User: My target is an HTH hxlR-type domain-containing protein. What site does my nanobody face?

Target sequence: MKHYTCGLDAAIDVIDGKWKVLILWALGEAPRRFGETRRLLPGVSEKVLAQQLRELEADGIVHREVYDVVPPKVEYSLTGRGHELNAALAPLGAWGKERIATLEAENAEKTKNAENPQSEATEAQEAPAPAA

Starting nanobody: EVQVVESGGGLVQPGGSLRLSCAASGFTSSGWAIFYAWYRQAPGNQHERVAIIDIMGVTDYRDSVKGRFTISRDNAKNTGYLQMNSLKSEDTAVYYCATVDVDGDDSGEENSYWGQGTQVTVSS

Folding the sequences together gives this model.
């Protein structure tokens, strides 16, 4: 069994990575098929999404259901523990929404300042250097 | 159009082995098949699911084939496989493969694509 310093350490271990919290969000309201889930998460590749779902299933957070029907149907959903984890993340989501509002306000102020610059100099934004 | 071709069937003695292939083509993107599922139908019976392997590589088997059949997939070739070992006369059936690509999985009526099937006959 892994040693954890605190409860948050254990929780982060489950959701660590770029996509797992977003998958919890995507599955929060309804079971979804793989393609439905992918379309809710722009930029995720099929390979990455499949691996992330596999890890969440192994941790007991996601349930995979294969329906005995023709044609075949496979859905992913949150387990009871997955719903509990998603609910525990709700206050963090609310905090994040306030952060988005702050960042949008800051960006609007930068745009306003760029449209009405000081009379000292005209400064064009330099393109960022390519990453090495 | 996604198309499926099953192959690898034949006549085999009890206890023998066959390997079925499900070659899929015509996917609308570079995506993988959501799953490969093998079904079988014997004369006078309804179809039954034998095995399925999903995009995560997780497998499910009908109880009567567990330990004897192994489903697998090769995503680079868009092909699913069913290795059938320790075959019994009760395994005699036409075997069908079903699959769907990622872009087609939210269409309720066109999620799966069937081939014409491949006959497996287990006879002493």
């Amino acid at each position: 069994m892994k040693h954890y310093t605190c409860g948050l350490d254990a929780a982060i271990d489950v959701i660590d990575g770029k996509w797992k919290v977003l998958i919890l969000w995507a599955l929060g309201e309804a079971p979804r098929r793989f393609g439905e889930t992918r379309r809710l998460l722009p930029g995720v590749s099929e390979k990455v999404l499949a691996q992330q779902l596999r890890e969440l299933e192994a941790d007991g957070i996601v349930h995979r259901e294969v329906y005995d029907v023709v044609p075949p149907k496979v859905e992913y959903s949150l387990t009871g523990r997955g719903h509990e984890l998603n609910a525990a993340l709700a206050p963090l989501g609310a905090w994040g929404k306030e952060r988005i509002a702050t960042l949008e306000a800051e960006n609007a102020e930068k745009t306003k300042n760029a449209e009405n610059p000081q009379s000292e100099a005209t400064e064009a934004q330099e393109a960022p250097a390519p990453a090495a | 159009e996604v198309q499926v071709v099953e192959s690898g069937g034949g006549l085999v003695q009890p206890g023998g082995s066959l390997r079925l292939s499900c070659a899929a083509s015509g996917f609308t993107s570079s995506g993988w098949a959501i799953f490969y599922a093998w079904y079988r139908q014997a004369p006078g019976n309804q179809h039954e699911r034998v095995a399925i392997i999903d995009i995560m590589g997780v497998t499910d088997y009908r109880d009567s084939v567990k330990g004897r059949f192994t489903i697998s997939r090769d995503n680079a070739k868009n092909t699913g496989y069913l290795q059938m070992n320790s075959l019994k006369s009760e395994d005699t059936a036409v075997y069908y493969c079903a699959t769907v690509d990622v872009d087609g999985d939210d269409s309720g009526e066109e999620n799966s694509y069937w081939g014409q099937g491949t006959q497996v006959t287990v006879s002493s």

Expert: The site spans helices bearing the target's Phe34, Glu46, Ala50 and several arginines, strands bearing Arg64 and Tyr76, and a loop from Tyr67 to Pro72. All three nanobody CDRs take part, and framework residues lie against that loop. Every structure and outcome here comes from computation, with no affinity measured.

User: What does swapping the binder's Ser112 to Tyr do in CDR3?

Expert: It is predicted to be harmless, with no clear benefit. Serine and tyrosine both rest against the target's Pro71, so the ring finds no new partner. Elsewhere, binder Tyr39 gains packing against target Val69, while binder Asp60 loses its salt bridge to Arg64. The starting design remains the baseline.

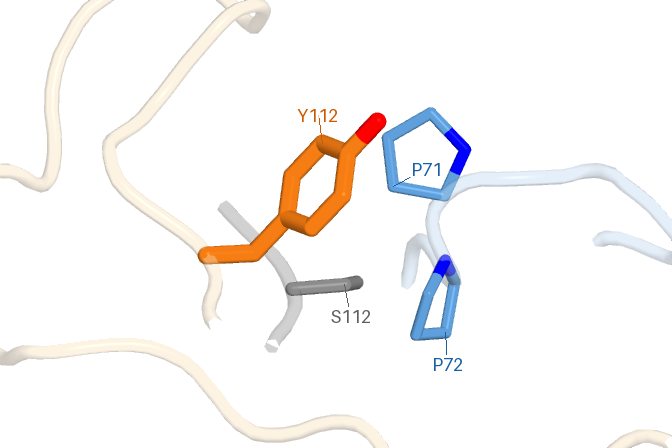
Ser112 to Tyr, with the old side chain gray, the new one orange, and target Pro71 and Pro72 blue. Throughout, dashed lines are the polar contacts of just the one model drawn; the discussion ignores those that don't recur across predictions.

User: What about Met56 to Ile in CDR2?

Expert: This candidate is predicted to bind better. Methionine lies against the target's Ala50, Leu53, Arg54 and Tyr76. Isoleucine keeps those neighbors and adds Glu57 and Arg64, although a backbone hydrogen bond to Arg54 goes, as does binder Ile55's contact with Ala50. A compact, branched side chain may fit better between helix and strands. Ile56 joins the baseline.

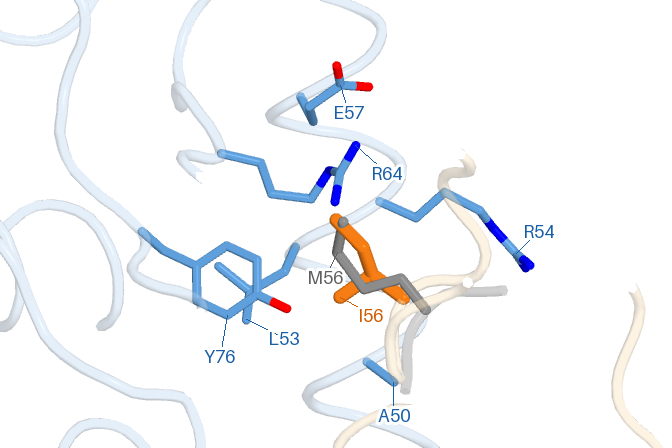
Met56 to Ile among target Ala50, Leu53, Arg54, Glu57, Arg64 and Tyr76.

User: And Ile56 to Trp?

Expert: That is expected to be a far weaker binder. The prediction gives no reliable placement for the nanobody, so there are no new contacts to interpret. Tryptophan's double ring is probably too bulky for the space isoleucine occupies. Ile56 stays.

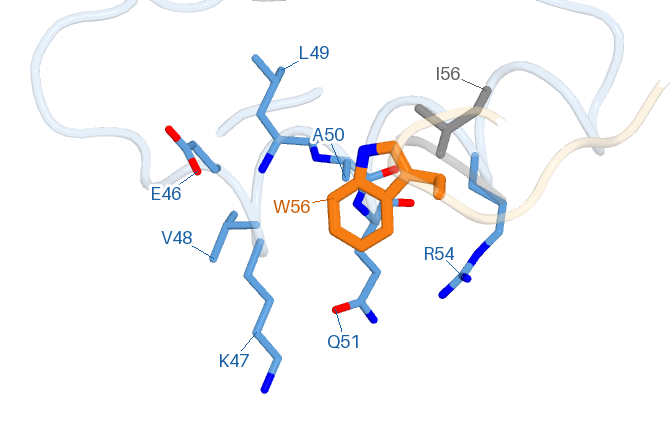
Ile56 to Trp, overlaid on the earlier design's pose, near target Lys47, Ala50, Gln51 and Arg54.

User: How does Trp32 to Tyr in CDR1 fare?

Expert: The modelled interface deteriorates. Tryptophan touches the target's Lys47 and makes a backbone hydrogen bond to Glu46. Tyrosine touches both but lacks that bond, and the nanobody shifts. Some packing appears elsewhere, but binder Arg49 loses its hydrogen bond to the target's Tyr67 backbone. The cost may lie in this rearrangement, and the baseline keeps Trp32.

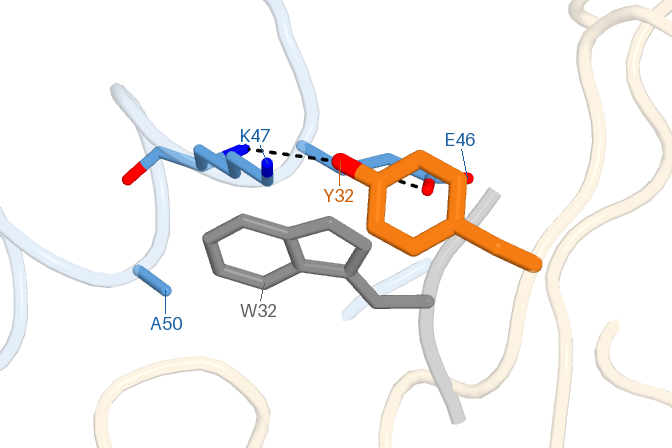
Trp32 to Tyr beside target Glu46, Lys47 and Ala50.

User: What if Thr59 to Asp and Asp60 to Val come together in CDR2?

Expert: The pair is predicted to impair binding. Thr59 only grazes the target's Arg64, and Asp59 finds no lasting partner. Val60 trades a salt bridge with Arg64 for nonpolar contact with target Val66. Losing the charge pair is a plausible cause, though neither swap is tested alone. Both are dropped.

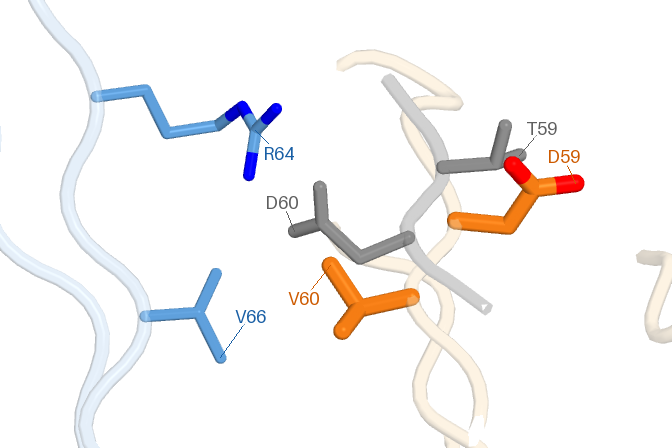
Thr59 to Asp and Asp60 to Val near target Arg64 and Val66.

User: What happens with Val102 to Tyr in CDR3?

Expert: This candidate is predicted to bind worse. Valine sits against the target's Phe34 and Glu46, whereas tyrosine meets only Gly35. Binder Asp105 also loses its hydrogen bond to the Gly35 backbone, suggesting that the larger ring unsettles this stretch of CDR3. Val102 is retained.

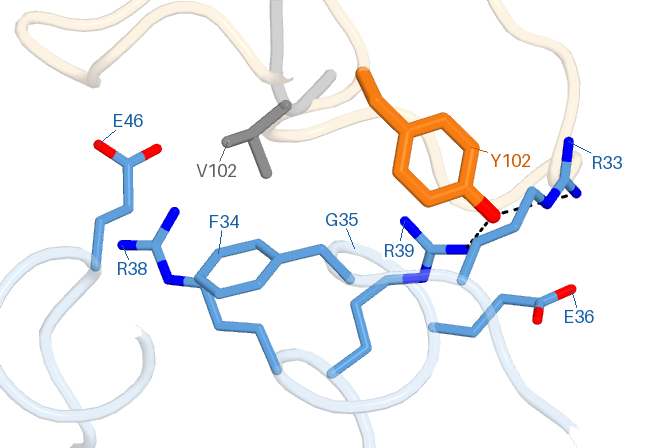
Val102 to Tyr near target Phe34, Gly35, Arg38 and Glu46.

User: And Asp54 to Tyr in CDR2?

Expert: It is predicted to be very harmful. Aspartate lies against the target's Arg64 and forms a salt bridge with it. With tyrosine, no dependable arrangement of the complex emerges. The swap removes a complementary charge and adds bulk, and either could be responsible. The baseline keeps Asp54.

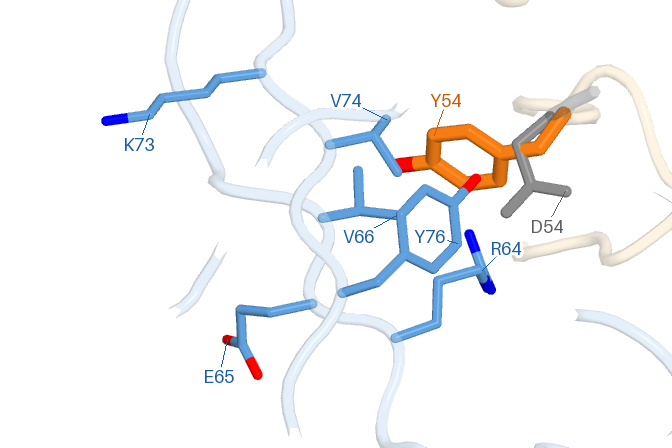
Asp54 to Tyr, overlaid on the earlier design's pose, near target Arg64, Val66, Val74 and Tyr76.

User: What does Trp32 to His do?

Expert: The modelled interface deteriorates sharply. Histidine touches and hydrogen-bonds to the target's Glu46 but gives up Lys47. Farther away, binder Ile56 loses contact with Leu53 and Glu57, and binder Asp60 loses its salt bridge to Arg64. These CDR2 losses may matter more than the local change. Trp32 stays.

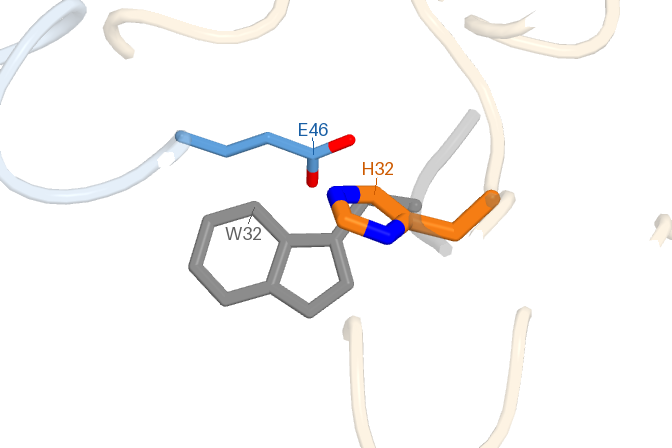
Trp32 to His beside target Glu46, with the old binder overlaid on the new pose.

User: How about Phe35 to Leu in CDR1?

Expert: This is expected to be a stronger binder. Phenylalanine touches the target's Pro72, while leucine reaches both Pro72 and Val74, perhaps because its smaller, branched shape settles closer. Binder Val100 also meets Pro72, and Val102 gains a backbone hydrogen bond with target Gly35. Some contacts disappear, including binder Ile34's with target Phe34. Leu35 enters the baseline alongside Ile56.

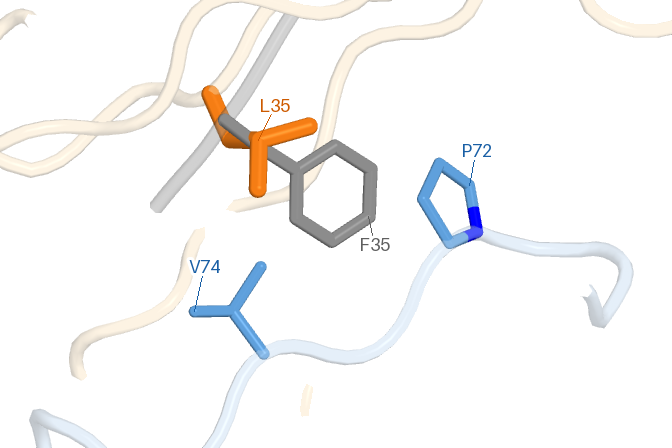
Phe35 to Leu beside target Pro72 and Val74.

User: On that baseline, what does Trp32 to Glu do?

Expert: It is predicted to bind about equally well. Here tryptophan touches the target's Glu46, Lys47 and Ala50, and glutamate keeps only Lys47. Its negative charge might offset the lost packing near that lysine, though no salt bridge appears. A ring seems dispensable in this setting, but the baseline is unchanged.

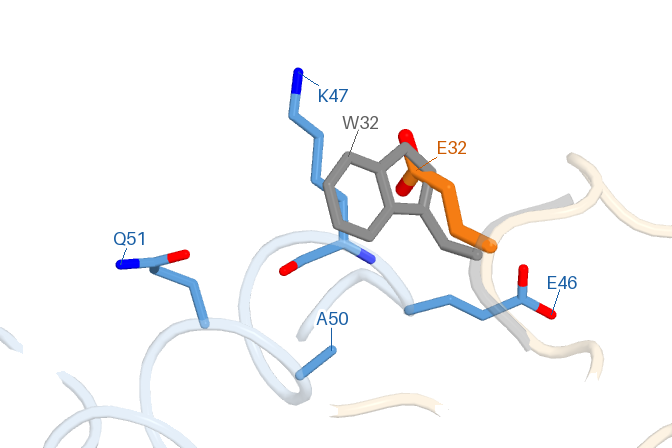
Trp32 to Glu near target Glu46, Lys47, Ala50 and Gln51.

User: What about Ile56 to Tyr combined with Asp103 to Thr in CDR3?

Expert: Together they are predicted to impair binding severely. The nanobody cannot be placed with confidence, leaving the fate of Ile56's packing and Asp103's salt bridge to target Arg38 unknown. The similar result with Trp56 makes aromatic bulk a suspect, but Thr103 could contribute. Neither swap is kept.

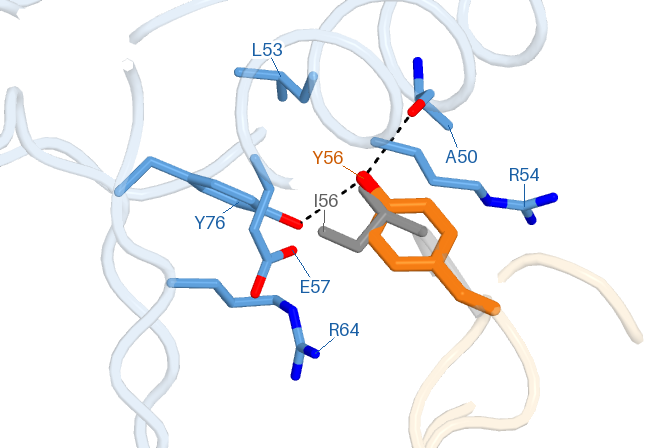
Ile56 to Tyr among target Ala50, Leu53, Arg54, Glu57, Arg64 and Tyr76.

User: And Asp103 to Val with Gly108 to Asp, both in CDR3?

Expert: The modelled interface improves. Asp103 has a salt bridge to the target's Arg38 and a backbone hydrogen bond to Arg39, but sits close to the negatively charged Glu46. Valine makes no steady contact, giving up the bonds and the likely repulsion alike. Gly108 only brushes target Arg33 and Arg39, whereas Asp108 hydrogen-bonds to Arg33 through its backbone and lies against Arg39 and Glu36, despite sharing the latter's charge. This comparison cannot divide the credit, and both swaps join the baseline.

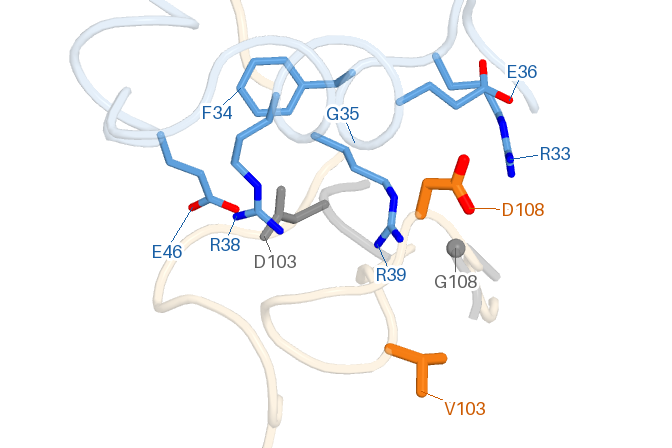
Asp103 to Val and Gly108 to Asp near target Arg33, Glu36, Arg38, Arg39 and Glu46.

User: What does Val103 to Asp do by itself?

Expert: That candidate is predicted to bind far worse. Aspartate regains its bonds to the target's Arg38 and Arg39, but is again beside Glu46. Binder Asp108 loses its hydrogen bond to Arg33, and binder Ile34 loses the contact with target Phe34 that the baseline has recovered. Position 103 therefore matters when Asp108 is present, possibly because repulsion and a rearranged loop outweigh the salt bridge. Val103 stays.

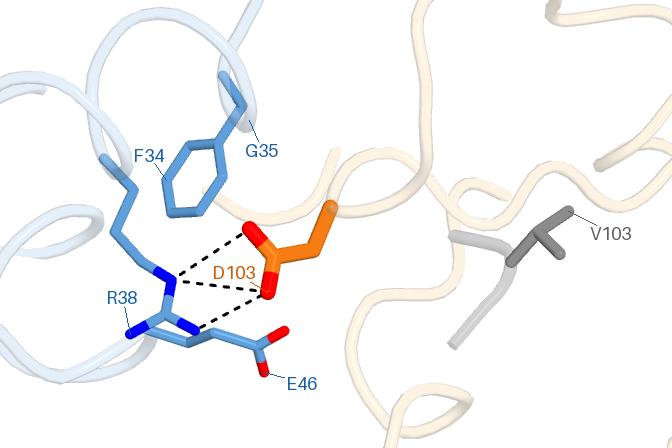
Val103 to Asp near target Phe34, Gly35, Arg38 and Glu46, with the old binder overlaid on the new pose.

User: How do Ile34 to Asp in CDR1 and Asp108 to Gly fare together?

Expert: They are predicted to be very harmful. In the baseline, Ile34 rests on the target's Phe34 and Asp108 bonds to Arg33, but this candidate yields no trustworthy pose. A charge beside a nonpolar ring could be costly, and glycine could loosen CDR3. The effects cannot be separated, and neither swap is carried forward.

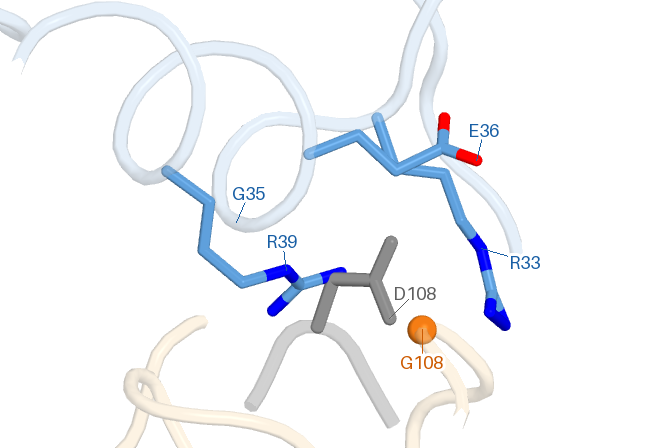
Asp108 to Gly near target Arg33, Gly35, Glu36 and Arg39.

User: What about Ile56 to Leu?

Expert: This is expected to be a weaker binder. Leucine keeps the target's Ala50, Leu53 and Tyr76, and adds Phe34 and a backbone hydrogen bond to Arg54, but loses packing against Arg54 and Glu57. The two side chains are the same size, so where they branch probably matters. Ile56 remains.

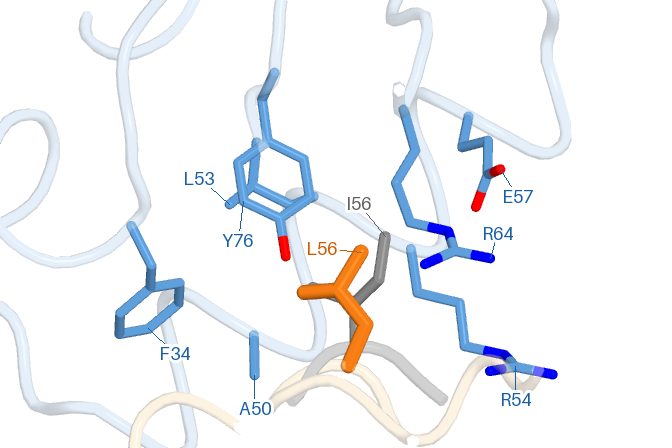
Ile56 to Leu among target Phe34, Ala50, Leu53, Arg54, Glu57 and Tyr76.

User: Which candidate ranks best overall?

Expert: The one carrying Phe35 to Leu, Met56 to Ile, Asp103 to Val and Gly108 to Asp. It is predicted to bind far better than the start, with moderate confidence in the modelled interface.

Its sequence: EVQVVESGGGLVQPGGSLRLSCAASGFTSSGWAILYAWYRQAPGNQHERVAIIDIIGVTDYRDSVKGRFTISRDNAKNTGYLQMNSLKSEDTAVYYCATVDVVGDDSDEENSYWGQGTQVTVSS

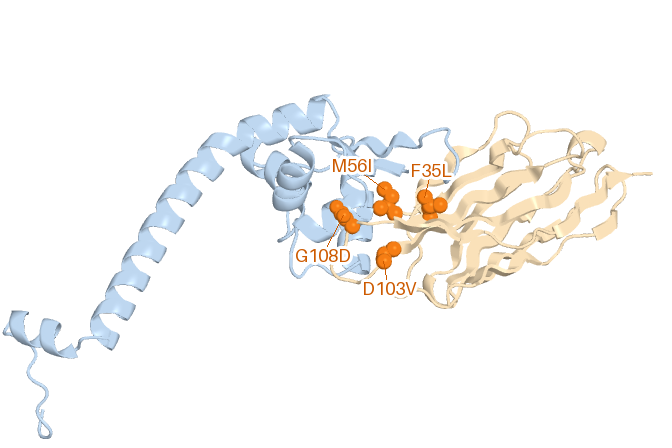
The whole final complex, with the target pale blue, the binder pale orange, and side chains that differ from the start as orange spheres.

User: What does this target want from a binder?

Expert: The predictions favor moderately sized nonpolar side chains where the binder packs: Ile56 against the target's Ala50, Leu53, Glu57 and Tyr76, Leu35 against Pro72, and valine over tyrosine at 102. They also favor keeping binder Asp54 and Asp60 paired with target Arg64, and Ile34 on target Phe34, though the evidence for 60 and 34 comes from paired swaps. Framework Tyr39, Arg49 and Trp114 hold the target's loop in the model but are untested.

In CDR3, the favored combination is uncharged Val103 with Asp108, whose own benefit is uncertain. Binder position 32 accepts tryptophan or, in the setting tested, glutamate. The predictions argue against tyrosine or histidine there, bulky rings at 54 and 56, and aspartate at 103 beside target Glu46, even though it offers a salt bridge to Arg38.